# A helical minibinder against a Zixibacteria RNA-binding protein

The target was an RNA-binding protein, or possibly one domain of it, from the unclassified candidate division Zixibacteria.

Target sequence: MLSRSLKGAGYQTRLLELTAVQKWNEVCGEGISRVSEAYKVEDSKLFVRVESAPWRNELLYLKPRLISELNRSIGKEVVKDIVFTQA

Starting binder sequence: SKEERLEEMLEALEEALEDRDFEAMRRLLGIIESFARRHLGSSFPKVEGFFEEFFEALGEQDYERLKERLKDLAKTARRAIREAERAENQ

Backbone model:
Amino acid sequence: MLSRSLKGAGYQTRLLELTAVQKWNEVCGEGISRVSEAYKVEDSKLFVRVESAPWRNELLYLKPRLISELNRSIGKEVVKDIVFTQA
Amino acid sequence: SKEERLEEMLEALEEALEDRDFEAMRRLLGIIESFARRHLGSSFPKVEGFFEEFFEALGEQDYERLKERLKDLAKTARRAIREAERAENQ
């Protein structure tokens, strides 16, 4: 019984992380969605590939707002930081 | 890889099924469907019926039917994603 609860918590955590990845496209908007791809959450950080350095620089400026909107859309505080990586 | 991402999603779906967590399953299935639509594009119709049947079984909360649908969906989605990745690499 306890073992099943721990397993359930495992996939519930993964569900929240997968939701954060999916919600990136909605939250960042159509333009940014075309040049970026969220691919994982690890240690409360959403990892997003971005095609170009100018876009990565612009997204750093928007980061606090994007984090707030992601968590609001998810309904829970899942994302504490976003890491923009080169595509 | 897309295949690795699919496997992680299917694992979570299977675990939720084992716990009979139908709400988690519904949300996971929606995520997997969205992933498949994005990455299969015009090939998505090949797997669309499996998603439809899974959502139907899920609405009925039919555990035995869901087990069968998960096997069918996993097999088909894996094949379709592999084929899409191979075509992309040609």

The site comprised a helical face of the target, bearing Tyr11, Arg14, Leu15, Leu18 and Gln22, and a nearby strand running from Ser36 to Tyr39. The 90-residue binder approached it with its first two helices. All structures and binding effects below were computed rather than measured, and may be mistaken. Swaps were made only in the binder, each design being compared with the best so far, called the working design.

## The helical face and adjoining strand

The first design, Ile31Lys, changed a helix 2 residue that rested against target Leu18 and Gln22. It ranked far lower, and no reliable complex emerged. A charged amine was probably a poor substitute for hydrocarbon beside the target's leucines.

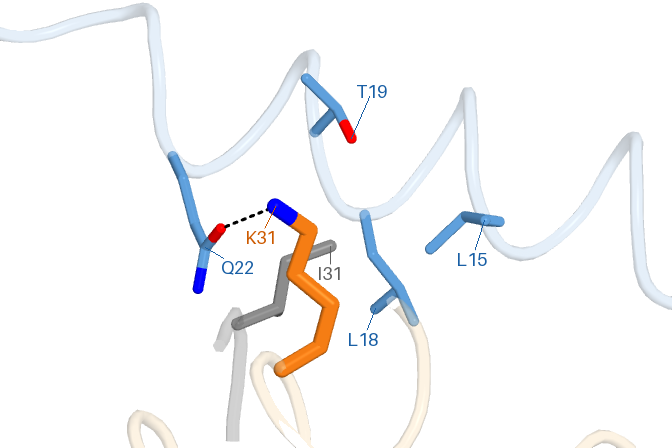
Ile31Lys beside target Leu15, Leu18, Thr19 and Gln22, with the old side chain gray, the new one orange and target residues blue. Dashes in these pictures mark polar contacts in a single prediction; the discussion ignores those that don't recur across predictions.

Arg5Met/Met9Tyr/Glu15Ala/Ala24Val replaced residues that formed salt bridges to target Glu37 (Arg5) and Arg14 (Glu15), or touched target Leu18 (Met9) and Tyr11 (Glu15, Ala24). Predicted binding was weaker. Tyr9 still met Leu18, Ala15 touched target Leu6 and Tyr11, and Val24 reached Leu15, but Met5 only grazed target Tyr39. Both salt bridges disappeared, while binder Glu8 replaced Glu11 in pairing with Arg14. The lost charge pairs may have outweighed the added nonpolar contact.

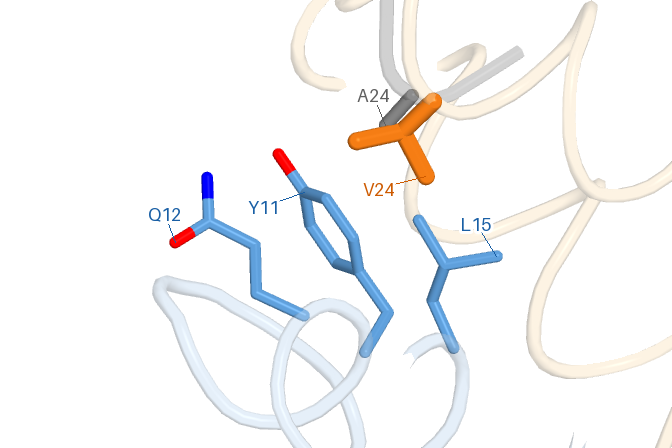
Ala24Val near target Tyr11, Gln12 and Leu15.

Arg38Phe altered a helix 2 residue that brushed target Asn25, Ser33 and Ser36. The modelled interface deteriorated sharply. Phe38 lay against Asn25 and Ser33, and binder Ser34 met target Gln22, but binder Arg5 traded its bridge to Glu37 for a hydrogen bond to the target's Tyr39 backbone. This polar patch probably suited a hydrogen-bond donor better than a phenyl ring.

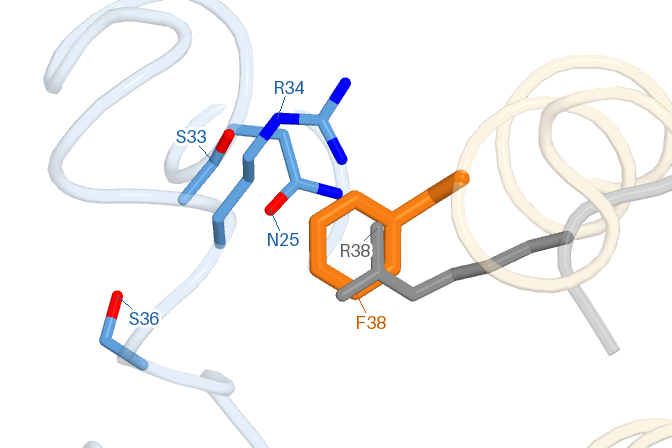
Arg38Phe beside target Asn25, Ser33, Arg34 and Ser36.

In Glu11Ala/Ala12Arg/Asp19Glu/Ile31Val, the outgoing residues had paired with target Arg14 (Glu11), skimmed Tyr11 and Arg14 (Ala12), touched Tyr11 (Asp19) and met Leu18 and Gln22 (Ile31). This was a much poorer predicted binder, with no dependable placement. Removing an acid and adding an arginine near Arg14 may have caused repulsion, although the swaps could not be separated.

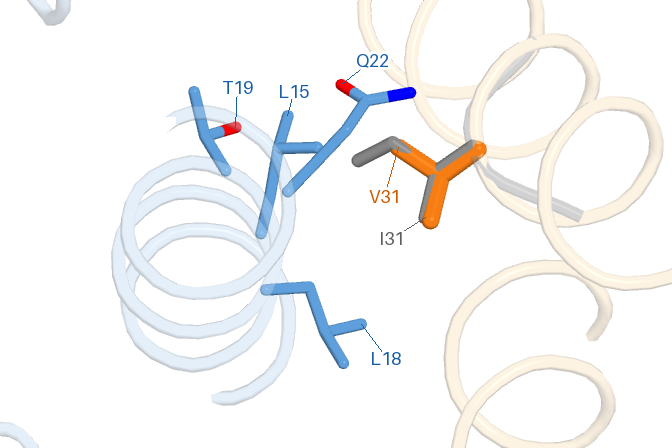
Ile31Val, overlaid on the working design's pose, with target Leu15, Leu18, Thr19 and Gln22.

## The periphery and the Tyr11 patch

Glu48Ala removed a helix 3 charge that had no persistent contact with the target. The ranking was essentially unchanged, and the swap was not kept. Ala48 likewise stayed clear of the interface.

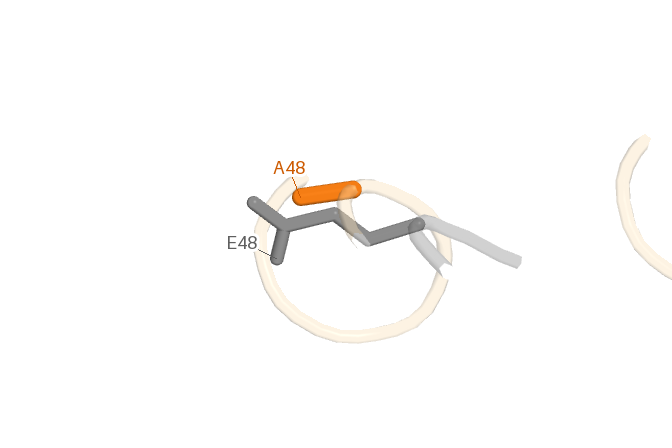
Glu48Ala, with no target residue near enough to be shown.

Ala16Leu/Asp19Glu/Leu28Lys/Ser34Ala changed residues touching target Tyr11 (Ala16, Asp19), Leu15 (Leu28) and, faintly, Gln22 (Ser34). Predicted binding was far weaker, and the binder's position became uncertain. Charge against Leu15 or crowding at Tyr11 could each have contributed.

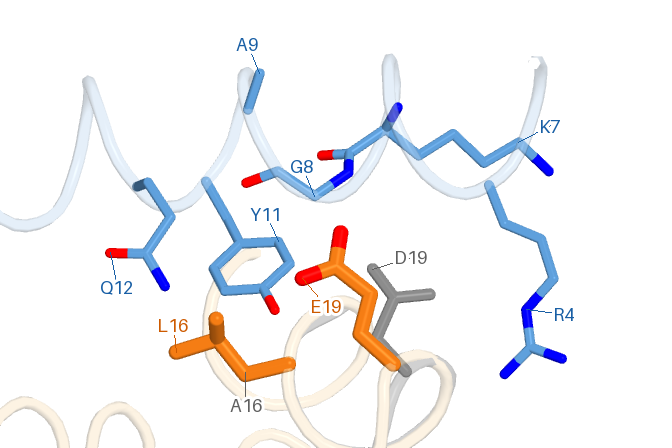
Asp19Glu and Ala16Leu, overlaid on the working design's pose, near target Arg4, Lys7, Tyr11 and Gln12.

Next came Ala12Ser/Arg20His/Ala24Val/Ile31Tyr. Ala12 had skimmed target Tyr11 and Arg14, Ala24 had touched Tyr11, Ile31 had met Leu18 and Gln22, and Arg20 had no lasting partner. The design ranked far lower and yielded no trustworthy complex. Tyrosine may have been too bulky for position 31, but it was not tested alone.

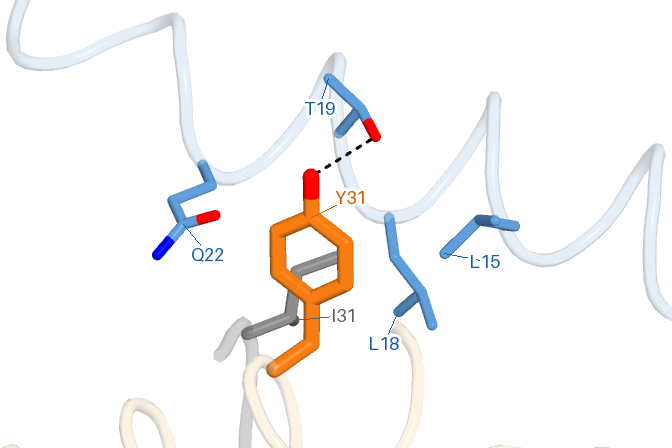
Ile31Tyr among target Leu15, Leu18, Thr19 and Gln22.

## Around target Leu18

Ile31Val, now on its own, trimmed a methylene from the side chain facing target Leu18 and Gln22. The swap was predicted to diminish binding. Val31 only skirted target Leu15, Leu18, Thr19 and Gln22, suggesting that this position needed reach as well as hydrophobicity.

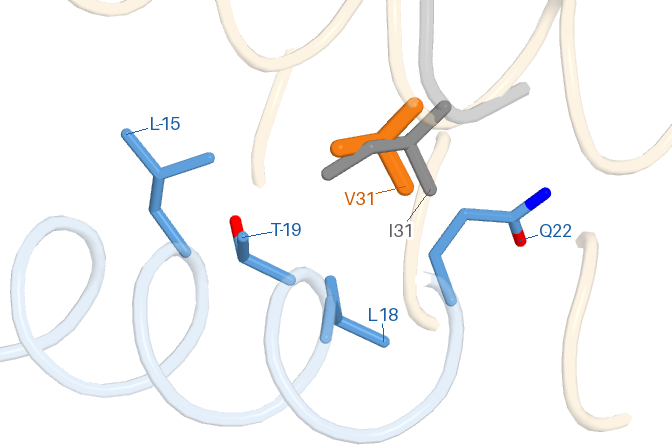
Ile31Val facing target Leu15, Leu18, Thr19 and Gln22.

Glu15Asp/Ala24Ser/Arg27Lys/Ile31Leu made conservative changes opposite target Tyr11 and Arg14 (Glu15), Tyr11 (Ala24), Leu15 (Arg27), and Leu18 and Gln22 (Ile31). The result was a poorer predicted binder. Lys27 and Leu31 preserved their contacts, Leu31 added target Thr19, and Ser24 gained a hydrogen bond to target Gln12. Asp15 stayed against Tyr11 but no longer bridged to Arg14. Its shorter reach was a plausible, though unisolated, cause.

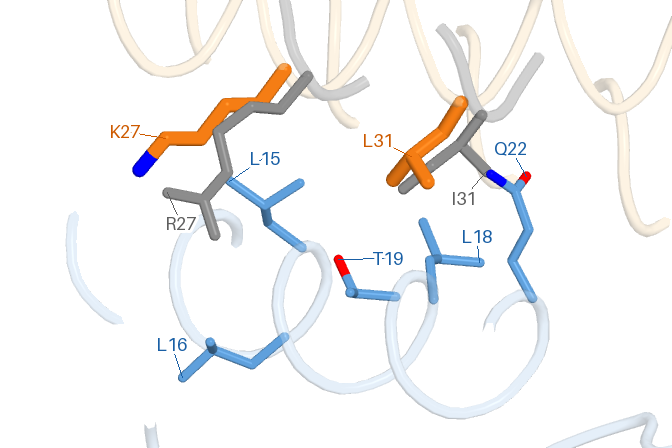
Ile31Leu and Arg27Lys near target Leu15, Leu18, Thr19 and Gln22.

Met9Leu exchanged the helix 1 residue lying on target Leu18. The modelled interface deteriorated severely, leaving no credible bound arrangement. Branched leucine may have fitted less readily than flexible methionine, but the contacts did not explain so large an effect.

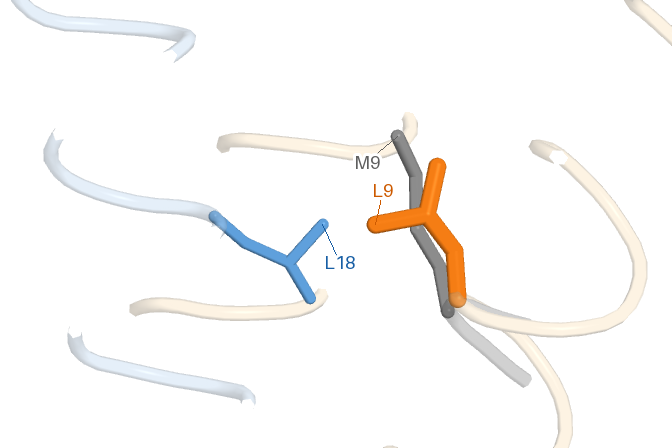
Met9Leu next to target Leu18.

Ala12Val enlarged a helix 1 residue that had only skimmed target Tyr11 and Arg14. This design ranked higher and became the working design. Val12 pressed against both residues, probably filling space that alanine had left open. Binder Ser34 settled against target Gln22 and binder Arg38 formed a salt bridge to target Glu37, while Ala24 lost touch with Tyr11.

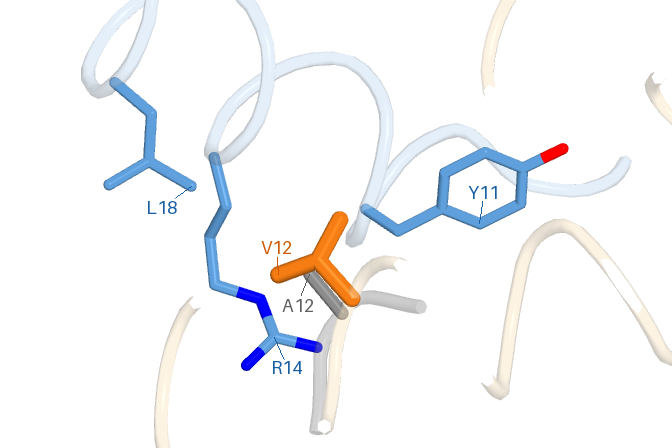
Ala12Val with target Tyr11, Arg14 and Leu18.

## The polar rim

In Glu3Met/Leu6Ile/Ser34Thr/Glu48Ala, only Ser34 had a regular partner, target Gln22. Predicted binding was weaker than for the working design carrying Val12. Thr34 added a hydrogen bond to Gln22 and the other new residues stayed off the target, but binder Arg38 lost its bridge to Glu37. That loss may have outweighed the new bond.

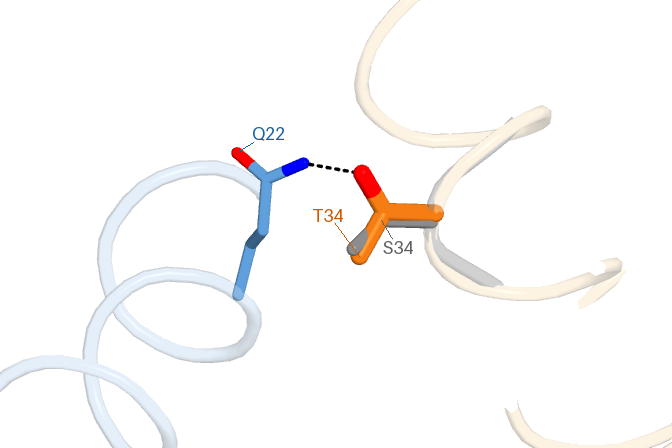
Ser34Thr beside target Gln22.

Arg5Lys/Val12Ser/Glu15Gln/Asp19Glu altered contacts with target Glu37 and Tyr39 (Arg5), Tyr11 and Arg14 (Val12, Glu15), and Lys7 and Tyr11 (Asp19). It ranked lower. Lys5 lost the Glu37 bridge and sat near the like charge of target Arg49, Ser12 made only glancing contact, and Glu19 paired with target Arg4 instead of Lys7. Neither Gln15 nor binder Glu11 bridged to Arg14. Binder Ala24 regained Tyr11, but Ile31 drew away from target Thr19 and Gln22. The cost was probably shared among these losses.

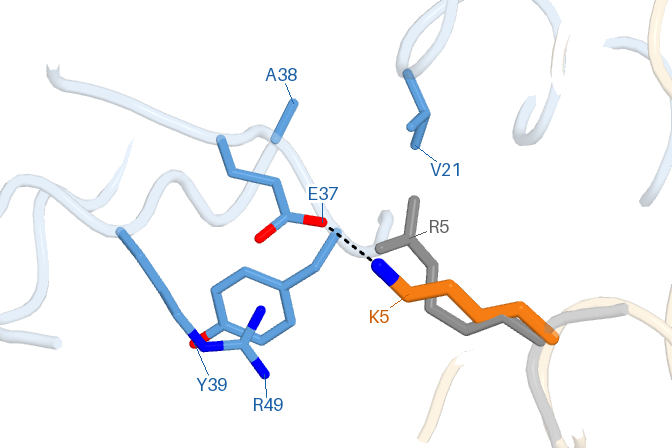
Arg5Lys near target Glu37, Ala38, Tyr39 and Arg49.

Glu8Thr/Glu11Leu/Glu15Asn/Leu28Lys replaced the acids around target Arg14, of which Glu11 and Glu15 formed salt bridges and Glu8 only came close, together with the leucine on target Leu15. The swaps were predicted to diminish binding greatly, and no reliable complex was found. Arg14 was presumably left without countercharge, while lysine again faced a nonpolar surface.

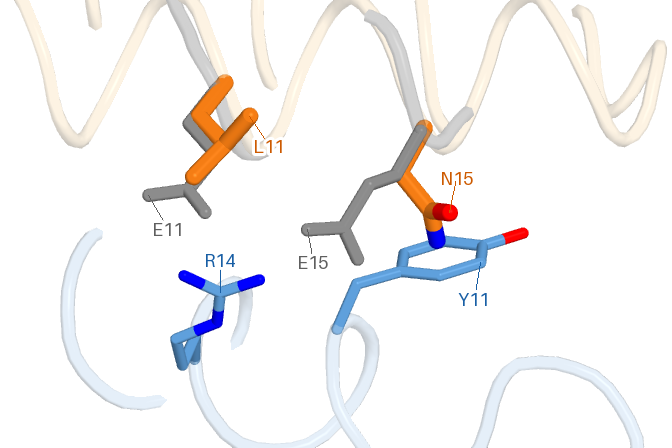
Glu15Asn and Glu11Leu, overlaid on the working design's pose, with target Tyr11 and Arg14.

Asp19Ala/Tyr63His/Lys67Leu/Ile81Leu combined three helix 4 swaps away from the target with removal of an aspartate that bridged to target Lys7 and hydrogen-bonded to Tyr11. It was a better predicted binder and became the working design. Ala19 kept only a nonpolar contact with Tyr11, and the helix 4 residues remained outside the interface, so the contacts did not explain the gain. Alanine's helix preference or changes within the binder's fold may have helped.

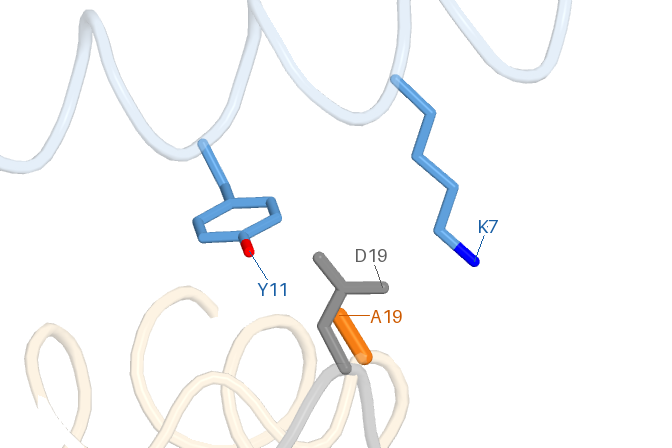
Asp19Ala near target Lys7 and Tyr11.

Arg5Phe/Ala16Gly/Asp21Pro/Arg38Gln changed residues at both ends of the site. Both arginines had bridged to target Glu37 and hydrogen-bonded to the nearby backbone, Ala16 had touched target Tyr11, and Asp21 had hydrogen-bonded to Tyr11 and Gln12. Predicted binding was much weaker, with no convincing placement. The loss of polar anchors was a likely cause, and glycine may also have loosened helix 1.

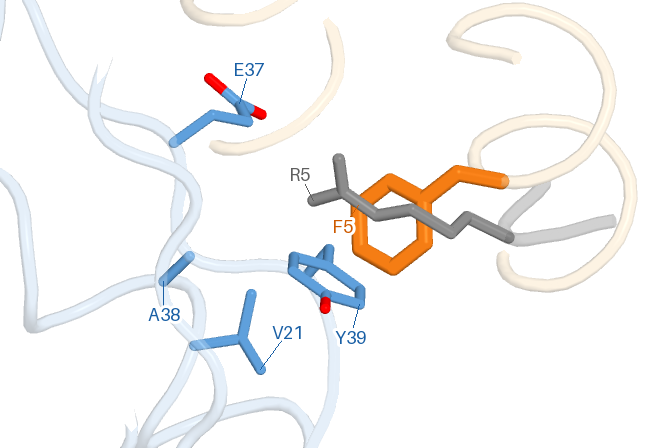
Arg5Phe, overlaid on the working design's pose, with target Val21, Glu37, Ala38 and Tyr39.

## The whole interface

The best design carried Ala12Val/Asp19Ala/Tyr63His/Lys67Leu/Ile81Leu. It ranked far higher than the start, and its interface was modelled with confidence.

Final binder sequence: SKEERLEEMLEVLEEALEARDFEAMRRLLGIIESFARRHLGSSFPKVEGFFEEFFEALGEQDHERLLERLKDLAKTARRALREAERAENQ

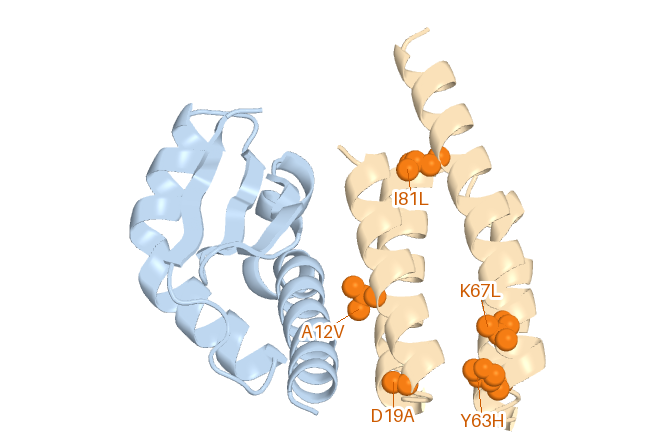
The final complex, with the target pale blue, the binder pale orange and side chains that differ from the start as orange spheres.

The predictions favored a closely fitted nonpolar center over target Leu15 and Leu18, supplied by binder Met9, Val12, Leu28 and Ile31. Single swaps supported methionine over leucine at 9, valine over alanine at 12, and isoleucine over valine or lysine at 31.

Around that center, the favored design placed glutamates at 8, 11 and 15 against target Arg14, and arginines at 5 and 38 against target Glu37 and the neighboring backbone. Target Tyr11 was met by binder Glu15, small alanines at 16 and 19, and hydrogen-bonding Asp21. Most of these preferences rested on combined swaps and were less certain. The predictions argued against placing charge at binder positions 28 or 31, shortening or neutralizing the acids facing Arg14, and putting a phenyl ring on the polar patch opposite position 38.